The target was a bacterial pyridoxal phosphate homeostasis protein, or possibly one domain of it.

Target sequence: MVGYRERVQSVQNEVVEACHRVGRDPREVHLIGVSKTVGPEALPDLATAGIVDLGENRWQHARDMLSTLAAANFTWHFIGHLQANKVKDVIGRFSWIHSVDSVALATEMSRRCIQQDKWVQLLLQVNIAGETQKFGLSPEKLIEVAQRVHELPGVTLRGLMTIAPKSSDVNEVRPVFRELADWLRRLQQSLGDPQLTELSMGMSDDFPVAVEEGATMIRIGRRLMAGTESNESR

The site comprised the target's largely helical stretch from Leu66 to Asn73, the adjoining Phe74 to Trp76, Ala47 and Thr48 on another helix, and loop residues Gly92, Arg93, Ser95 and Lys118. The starting design, an 86-residue minibinder, faced it with its first three helices.

Starting sequence: SVGLAIYNAVAAEFAQFPPEDQERMLRSDRFQDWLQRKFRRLRRRLARGPLSEEEIRRITRRLIRDLREFYREWRRRNGRHHHRRR

Modelled complex:
Amino acid sequence: MVGYRERVQSVQNEVVEACHRVGRDPREVHLIGVSKTVGPEALPDLATAGIVDLGENRWQHARDMLSTLAAANFTWHFIGHLQANKVKDVIGRFSWIHSVDSVALATEMSRRCIQQDKWVQLLLQVNIAGETQKFGLSPEKLIEVAQRVHELPGVTLRGLMTIAPKSSDVNEVRPVFRELADWLRRLQQSLGDPQLTELSMGMSDDFPVAVEEGATMIRIGRRLMAGTESNESR
Amino acid sequence: SVGLAIYNAVAAEFAQFPPEDQERMLRSDRFQDWLQRKFRRLRRRLARGPLSEEEIRRITRRLIRDLREFYREWRRRNGRHHHRRR
């Protein structure tokens, strides 16, 4: 049975290959392990395997993970939809929020961060494909929202995130990733901010293409966690 | 890795506290916030370059000392035997 270290190495090898195909430095790409299907018992093994970034979709599951000593080994990313009533909990425990899709949400995060003496990094989630029942900003609103979010205290806008549609042909999602990267370049220019550099895109089925298109964070669940899920996931 | 080795030393110290205190501390927002801040700082330092053996020992001793200080203060605020009300 293949352990976590081998799975991490397999993903990293594909990242290196994708980077070489386009002349990128592989060190630009950070692997975020998506931990929503495993319990706290997996954390020591994940740390031993060399994972340093974990992503969580829901506060309730994350709370259990974060009530362990082993949680200290990781930088925690909130990558699921963030409801306003969970903001106070999430900003206390997560360094990165990938799922910001409104000025109102970012403003509440700013207020809470100042109030609690916290600081978080934000990515704006963009609905590139235009799927009507998916979260994320429409691209035509992105510049306006980013301008307002960029000025908020207590938070730092660092880049963009998208979730590509499911597809049996990975080349069908390449334009989605390319468009997000294009929007990031336009935002950098519009805001004059050289620290606006992050592209969170690419998952188990499409991350090599996302890396080729400029991803700096990839969110890998199934490739790392399949066969190791907790009893709660069955 | 150096970060995991430092973590293991701190974990060994934490394991010396009474088991009921360990359980309560792990559920405590204050302890978890403190713990994450300490290790986030460590990870940032590790990202700047390798540590010498002397630096590793110094950082480890400081983290263990800080953990002991946190526990003494936490116990005063949360100790069952003293029924502290603030």
């Amino acid at each position: 049975m293949v352990g976590y270290r081998e799975r991490v190495q397999s993903v990293q090898n594909e990242v290196v290959e994708a980077c070489h195909r386009v002349g990128r430095d592989p060190r630009e790409v950070h692997l975020i392990g998506v931990s929503k299907t495993v319990g706290p018992e997996a954390l020591p093994d994940l740390a031993t395997a060399g994972i340093v970034d974990l992503g969580e979709n829901r506060w309730q599951h994350a709370r259990d993970m974060l009530s362990t000593l082993a949680a200290a080994n990781f930088t925690w990313h909130f990558i699921g939809h963030l409801q306003a009533n969970k903001v106070k909990d999430v900003i206390g425990r997560f360094s990165w929020i990938h799922s910001v899709d409104s000025v109102a949400l970012a403003t509440e995060m700013s207020r809470r961060c100042i109030q609690q003496d916290k600081w978080v990094q934000l990515l704006l989630q963009v609905n590139i494909a235009g799927e009507t029942q998916k979260f994320g900003l429409s691209p035509e609103k992105l510049i306006e929202v980013a301008q307002r979010v960029h000025e908020l205290p207590g938070v730092t806008l660092r880049g963009l995130m998208t979730i590509a549609p499911k597809s049996s042909d990975v080349n069908e999602v390449r334009p989605v990733f390319r468009e997000l990267a294009d929007w990031l370049r336009r935002l950098q220019q519009s805001l004059g901010d050289p620290q606006l550099t992050e592209l969170s895109m690419g998952m188990s089925d499409d991350f090599p293409v996302a890396v080729e298109e400029g991803a700096t964070m990839i969110r890998i669940g199934r490739r790392l966690m399949a066969g190791t899920e907790s009893n709660e996931s069955r | 890795s150096v970060g995991l080795a430092i973590y293991n030393a701190v974990a060994a110290e934490f394991a010396q506290f009474p088991p009921e205190d360990q359980e309560r501390m792990l559920r405590s927002d204050r302890f978890q916030d403190w713990l994450q801040r300490k290790f986030r700082r460590l990870r940032r330092r590790l990202a700047r370059g390798p540590l010498s053996e002397e630096e590793i020992r110094r950082i480890t001793r400081r983290l263990i000392r800080d953990l002991r200080e946190f526990y003494r203060e936490w116990r005063r605020r949360n100790g069952r035997h003293h029924h502290r009300r603030r």

All structures and binding outcomes reported here were computed, not measured. Substitutions refer to the binder, and each was made on the current lead, the best design up to that step.

Step 1 combined Ile64→Val and Glu69→Asn in the binder's fourth helix, where neither residue had steady contact with the target. Predicted binding went up, and the variant became the current lead. The new residues also stayed clear of the target, although binder Gln36 gained a hydrogen bond to the backbone of target Arg93. Any benefit was presumably indirect and could not be assigned to either substitution.

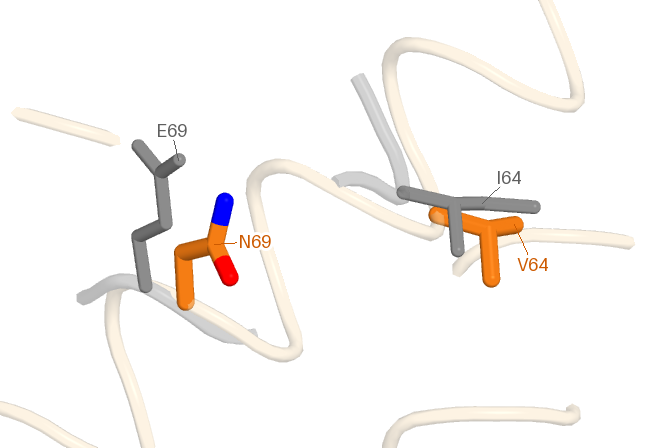
Ile64→Val and Glu69→Asn, with no target residue near enough to draw; close-ups show old side chains in gray, new ones in orange and target residues in blue. Only one of the repeated predictions is pictured each time, with dashes for its possible hydrogen bonds; some don't hold up in repeat predictions, and the text doesn't count them.

Step 2 made Tyr7→Phe in the first helix. The tyrosine had packed against target Leu69, Ala70 and Asn73 and hydrogen-bonded to the Ala70 backbone. Judged against the current lead, the modelled hold was neither firmer nor looser, and Tyr7 was retained. Phenylalanine kept the packing without the hydrogen bond, suggesting that the ring mattered more than its hydroxyl.

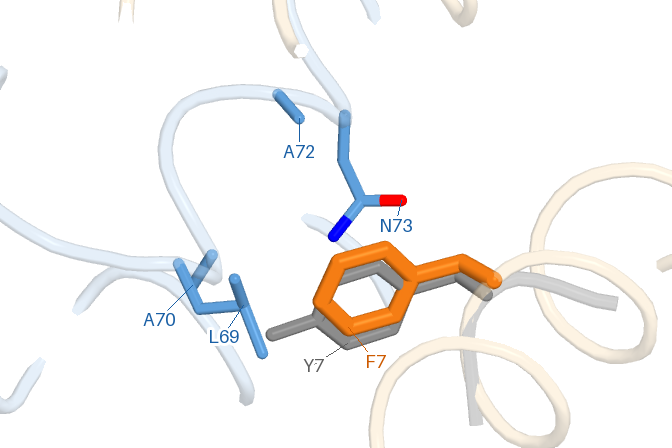
Tyr7→Phe, with target Leu69, Ala70, Ala72 and Asn73.

Step 3 introduced Asp33→Ile in the third helix, where the aspartate had formed a salt bridge with target Lys118. The variant showed better predicted binding and became the current lead. Isoleucine packed against target Gly92. Binder Tyr7 also reached target Ala72, and binder Gln32 traded a hydrogen bond to the target's Leu66 backbone for one to Ser67. Exposed salt bridges often contribute little because water competes for both charges, so nonpolar cover for the loop may have been worth more.

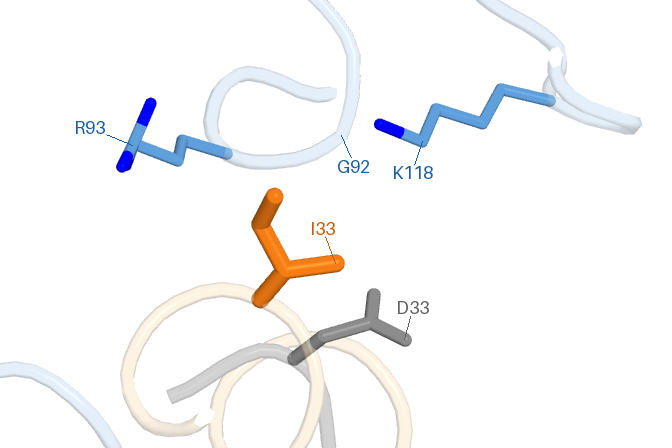
Asp33→Ile, with target Gly92, Arg93 and Lys118.

Step 4 paired Arg27→Asn in the second helix with Asp29→Gly in the third. The arginine had only grazed target Ser67, whereas the aspartate had formed a salt bridge with target Arg93. Predicted binding fell sharply, and the pair was discarded. The variant could not be placed reliably on the target. Loss of the charge pair was a plausible cause, as was glycine's tendency to loosen helices, but the two substitutions were not separated.

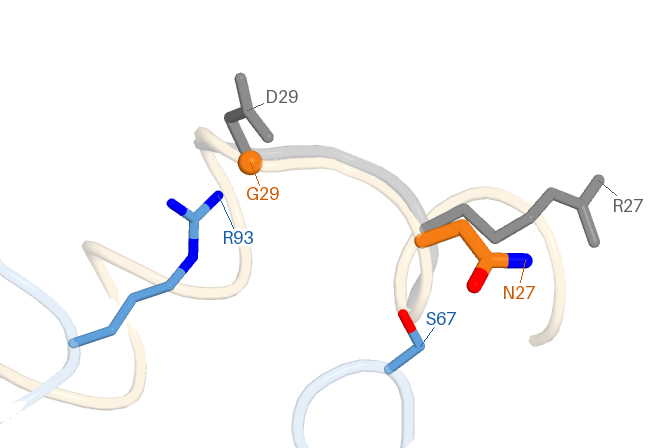
Arg27→Asn and Asp29→Gly laid onto the earlier design's pose, with target Ser67 and Arg93.

Step 5 made Phe31→Leu in the third helix, where the ring had rested against target Leu69. Relative to the current lead, the computed hold was far looser, so Phe31 stayed. Leucine made no steady target contact, and binder Tyr7, Gln32 and Gln36 each lost an interaction, despite gains elsewhere. The smaller side chain probably could not reach target Leu69, showing that hydrophobicity alone was unlikely to suffice here.

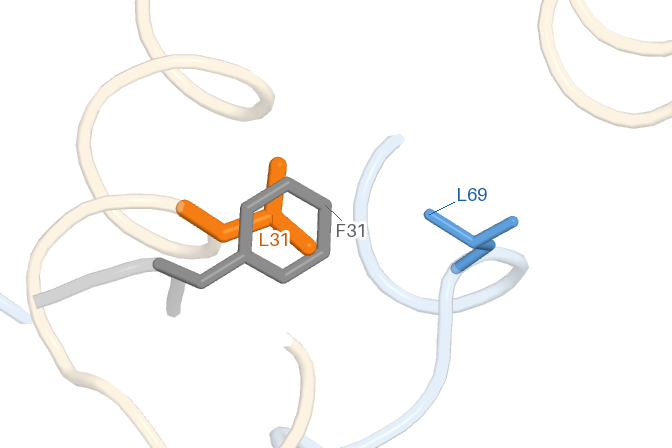
Phe31→Leu, with target Leu69.

Step 6 tested Arg43→Leu, further along the third helix. The arginine had hydrogen-bonded to target Thr75 and the backbone of Ala72 and Phe74, while also packing against Phe74. The variant showed much poorer predicted binding and was dropped. No dependable binding arrangement emerged. Arginine can donate hydrogen bonds to several backbone carbonyls at once, and the shorter, nonpolar leucine presumably left this anchor unfilled.

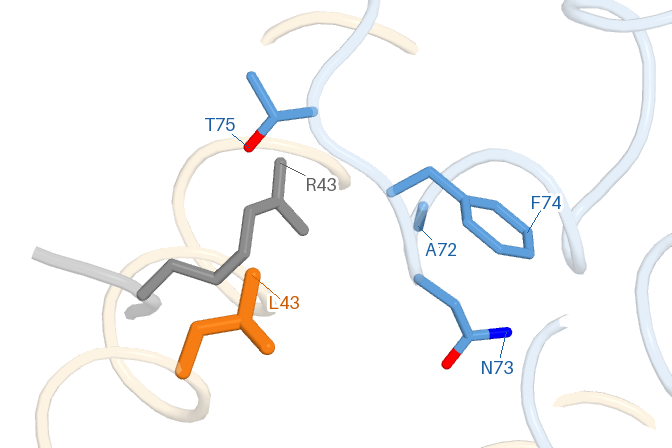
Arg43→Leu, with target Ala72, Asn73, Phe74 and Thr75.

Step 7 combined Phe14→Leu in the first helix with Phe31→Lys. Both rings had packed against target Leu69. Predicted binding went down steeply, and neither substitution was kept. The position of the binder became uncertain. Replacing the rings and introducing a charge probably dismantled the hydrophobic pocket around target Leu69. Because position 31 had already proved sensitive, the importance of binder Phe14 remained unresolved.

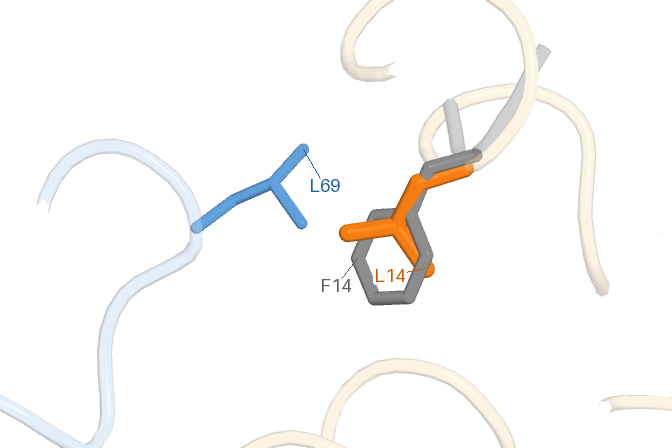
Phe14→Leu laid onto the earlier design's pose, with target Leu69.

Step 8 made Phe39→Ile in the third helix, where the phenylalanine had lain against target Ala72. Against the current lead, the modelled hold was much weaker, and Phe39 was retained. The calculation gave no trustworthy pose. Alanine offers only a methyl group, so the broad ring may have filled space around it that the shorter, branched isoleucine could not.

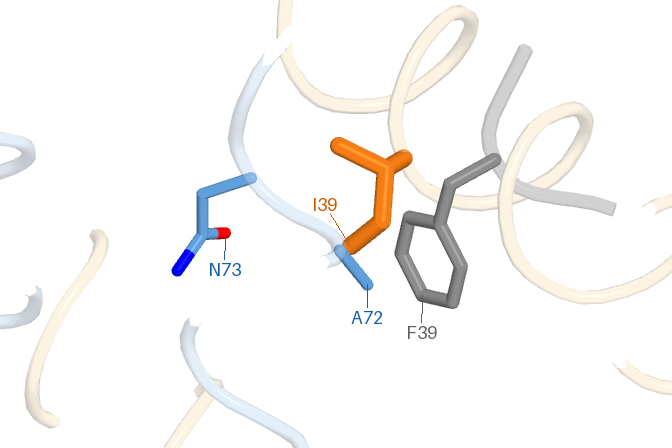
Phe39→Ile, with target Ala72 and Asn73.

Step 9 introduced Gln36→Leu, also in the third helix. In the current lead, the glutamine packed against target Leu66 and hydrogen-bonded to the Ala71 backbone. The variant showed better predicted binding and was carried forward. Leucine packed against both Leu66 and Arg93 of the target, while binder Gln32 lost its contact with Leu66. A nonpolar side chain probably suited the space between a leucine and the hydrocarbon stem of an arginine, outweighing the lost hydrogen bond.

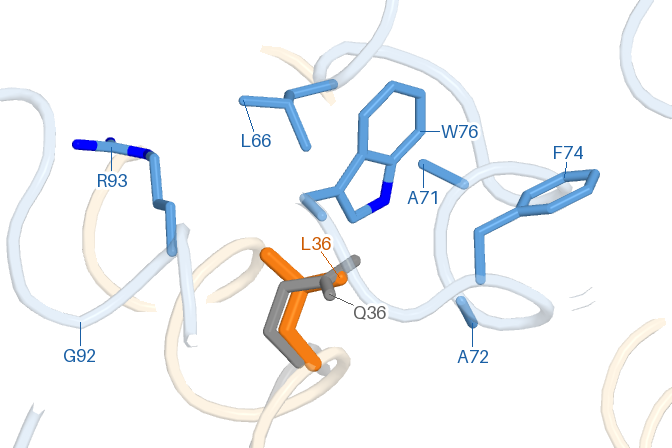
Gln36→Leu, with target Leu66, Ala71, Ala72, Phe74, Trp76, Gly92 and Arg93.

Step 10 made Leu35→Met at the neighbouring position, where the leucine had packed against target Leu69 and Ala72. Predicted binding stayed about level, and Leu35 was kept. Methionine touched the same residues, consistent with a flexible hydrophobic side chain of similar volume filling the same space.

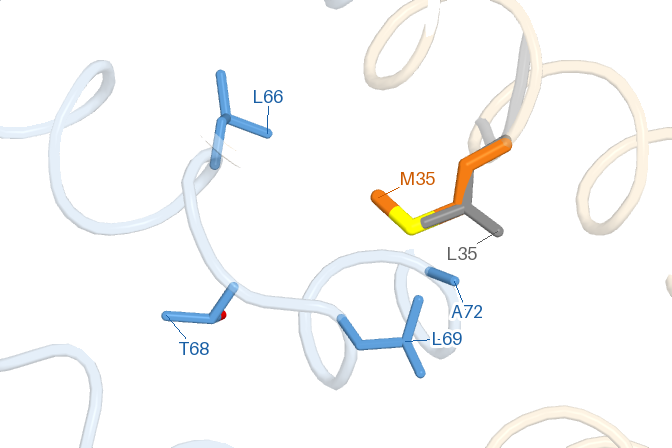
Leu35→Met, with target Leu66, Thr68, Leu69 and Ala72.

Step 11 combined Leu35→Tyr with Arg43→Ile. The leucine had contacted target Leu69 and Ala72, and the arginine had bonded to target Ala72, Phe74 and Thr75. Compared with the current lead, the computed hold was far looser, and both were discarded. Tyrosine kept the packing and added a hydrogen bond to target Asn73, but isoleucine merely brushed Ala47 and Asn73. The binder shifted, bringing its first helix onto target Pro44. Loss of the arginine's hydrogen bonds could explain this, in keeping with step 6, although the bulkier tyrosine may have contributed.

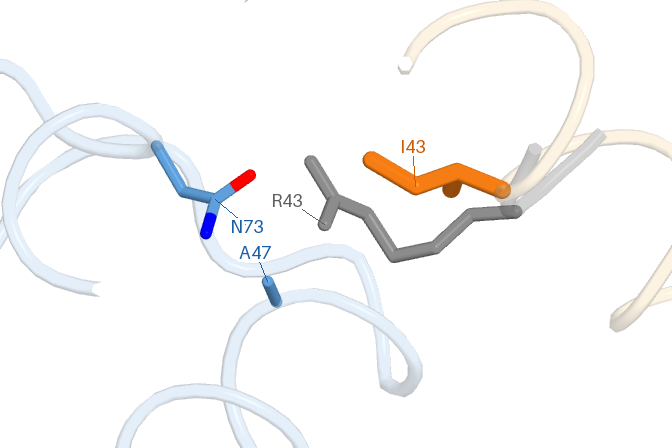
Arg43→Ile, with the old binder laid onto the new pose and target Ala47 and Asn73 drawn.

Step 12 tested Gln32→Arg in the third helix, where the glutamine by then hydrogen-bonded to target Ser67 and Arg93. The variant showed much poorer predicted binding and was set aside. Arginine bonded instead to the backbone of target Gly92 and lay near the like-charged Lys118. The pose moved, and binder Tyr7 lost its contact with target Leu69. A longer, positive side chain was probably a poor match for this already basic region.

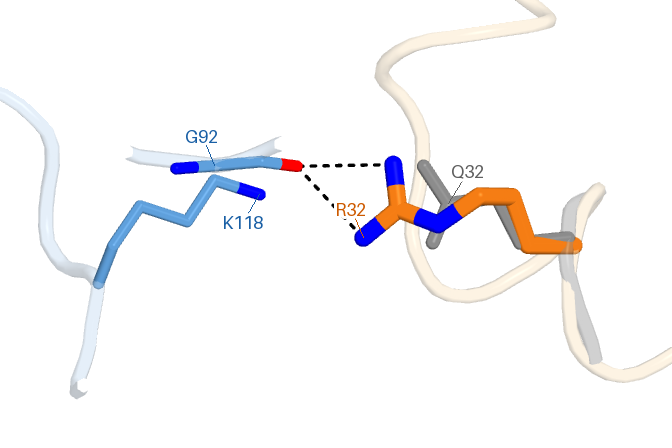
Gln32→Arg, with the old binder laid onto the new pose and target Gly92 and Lys118 drawn.

Step 13 paired Ile33→Val with Arg40→Ile, both in the third helix. In the current lead, the isoleucine packed against target Arg93 and the arginine hydrogen-bonded to target Ser95. Predicted binding was essentially unmoved, and the pair was not adopted. Valine packed against target Gly92, while the new isoleucine made only glancing contact with Ser95. Unless the effects cancelled, a smaller nonpolar residue sufficed at position 33 and the hydrogen bond was dispensable.

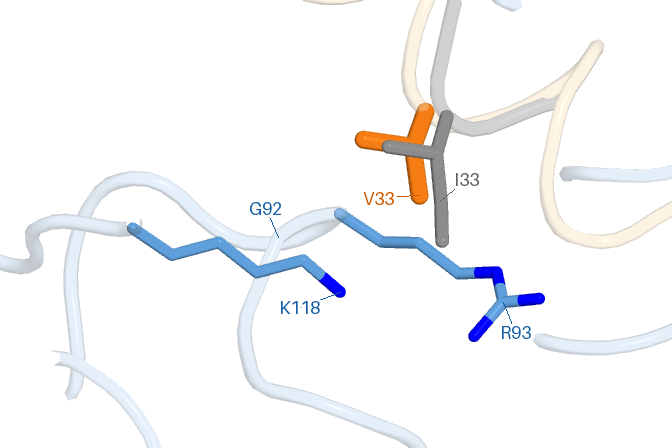
Ile33→Val, with target Gly92, Arg93 and Lys118.

Step 14 made Arg40→Met alone, at the residue that had bonded to target Ser95. Judged against the current lead, the modelled hold was about as firm, and Arg40 stayed. Methionine scarcely reached the serine, supporting the inference that this hydrogen bond added little.

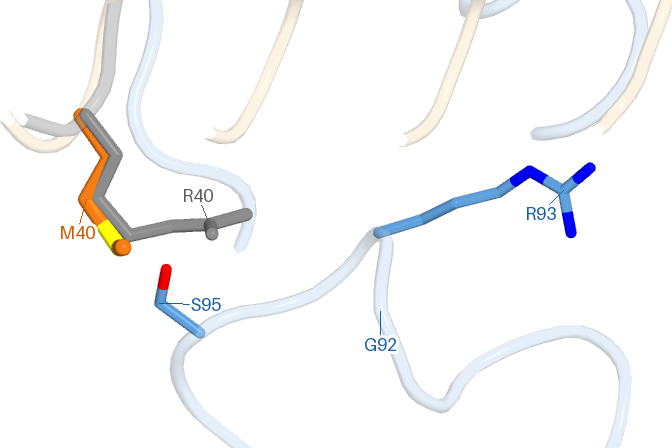
Arg40→Met, with target Gly92, Arg93 and Ser95.

Step 15 introduced Asp29→Gln, at the aspartate paired with target Arg93. The variant showed far poorer predicted binding and was dropped. It could not be positioned with confidence. Glutamine is polar and well suited to helices, so this result, together with step 4, pointed to a need for the negative charge, or perhaps for aspartate's particular geometry.

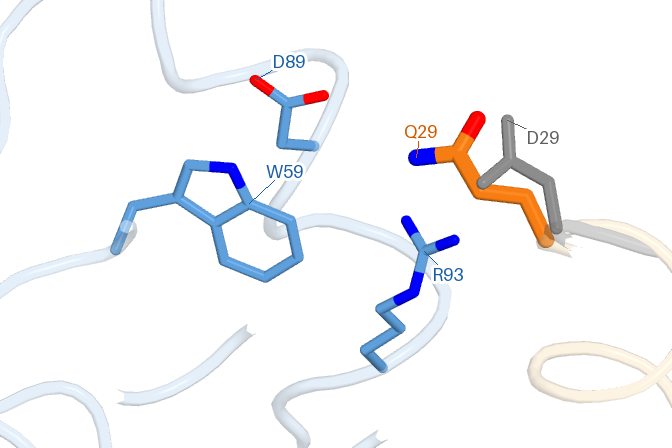
Asp29→Gln laid onto the earlier design's pose, with target Trp59, Asp89 and Arg93.

Step 16 combined Gln32→Leu with Leu36→Phe. The glutamine had hydrogen-bonded to target Ser67 and Arg93, and the leucine had packed against target Leu66 and Arg93. Predicted binding went down sharply, and neither was kept. Leu32 packed against target Arg93 without hydrogen bonds, while Phe36 left Arg93 and contacted target Leu66, Ala71 and Ala72. The lost polar bonds, the larger ring or both may have been responsible.

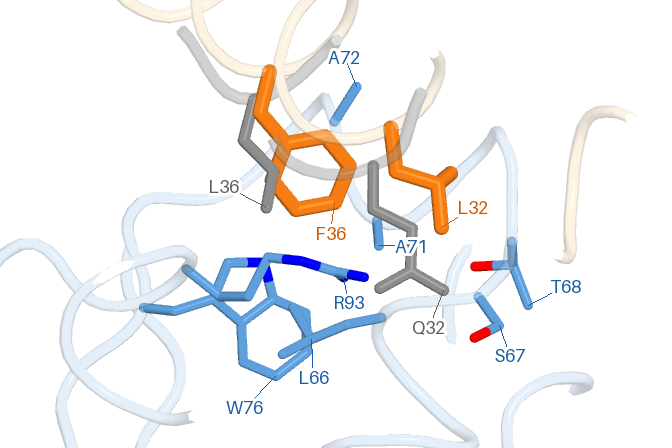
Gln32→Leu and Leu36→Phe, with target Leu66, Ser67, Thr68, Ala71, Ala72, Trp76 and Arg93.

The best design overall came from step 9 and carried Asp33→Ile, Gln36→Leu, Ile64→Val and Glu69→Asn. It was predicted to bind far better than the starting design, with a confidently modelled interface.

Final sequence: SVGLAIYNAVAAEFAQFPPEDQERMLRSDRFQIWLLRKFRRLRRRLARGPLSEEEIRRITRRLVRDLRNFYREWRRRNGRHHHRRR

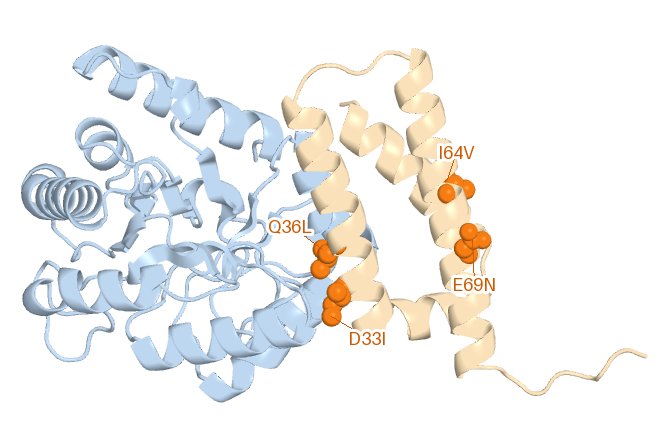
The whole final complex, with the target in pale blue, the binder in pale orange and side chains differing from the start as orange spheres.

Overall, the predictions favored an interface carried by the binder's third helix. They called for aromatic rings at binder positions 31 and 39, against target Leu69 and Ala72, with leucine or methionine at 35 and either tyrosine or phenylalanine at 7. Nonpolar residues were preferred at 33 and 36, beside target Gly92, Arg93 and Leu66. The favored polar anchors were binder Asp29 opposite target Arg93, binder Gln32 between target Ser67 and Arg93, and binder Arg43 against target Ala72, Phe74 and Thr75, whereas position 40 was permissive. The predictions argued against shrinking the rings at 31 or 39, removing the charge at 29, placing a positive charge at 32, or making 43 nonpolar.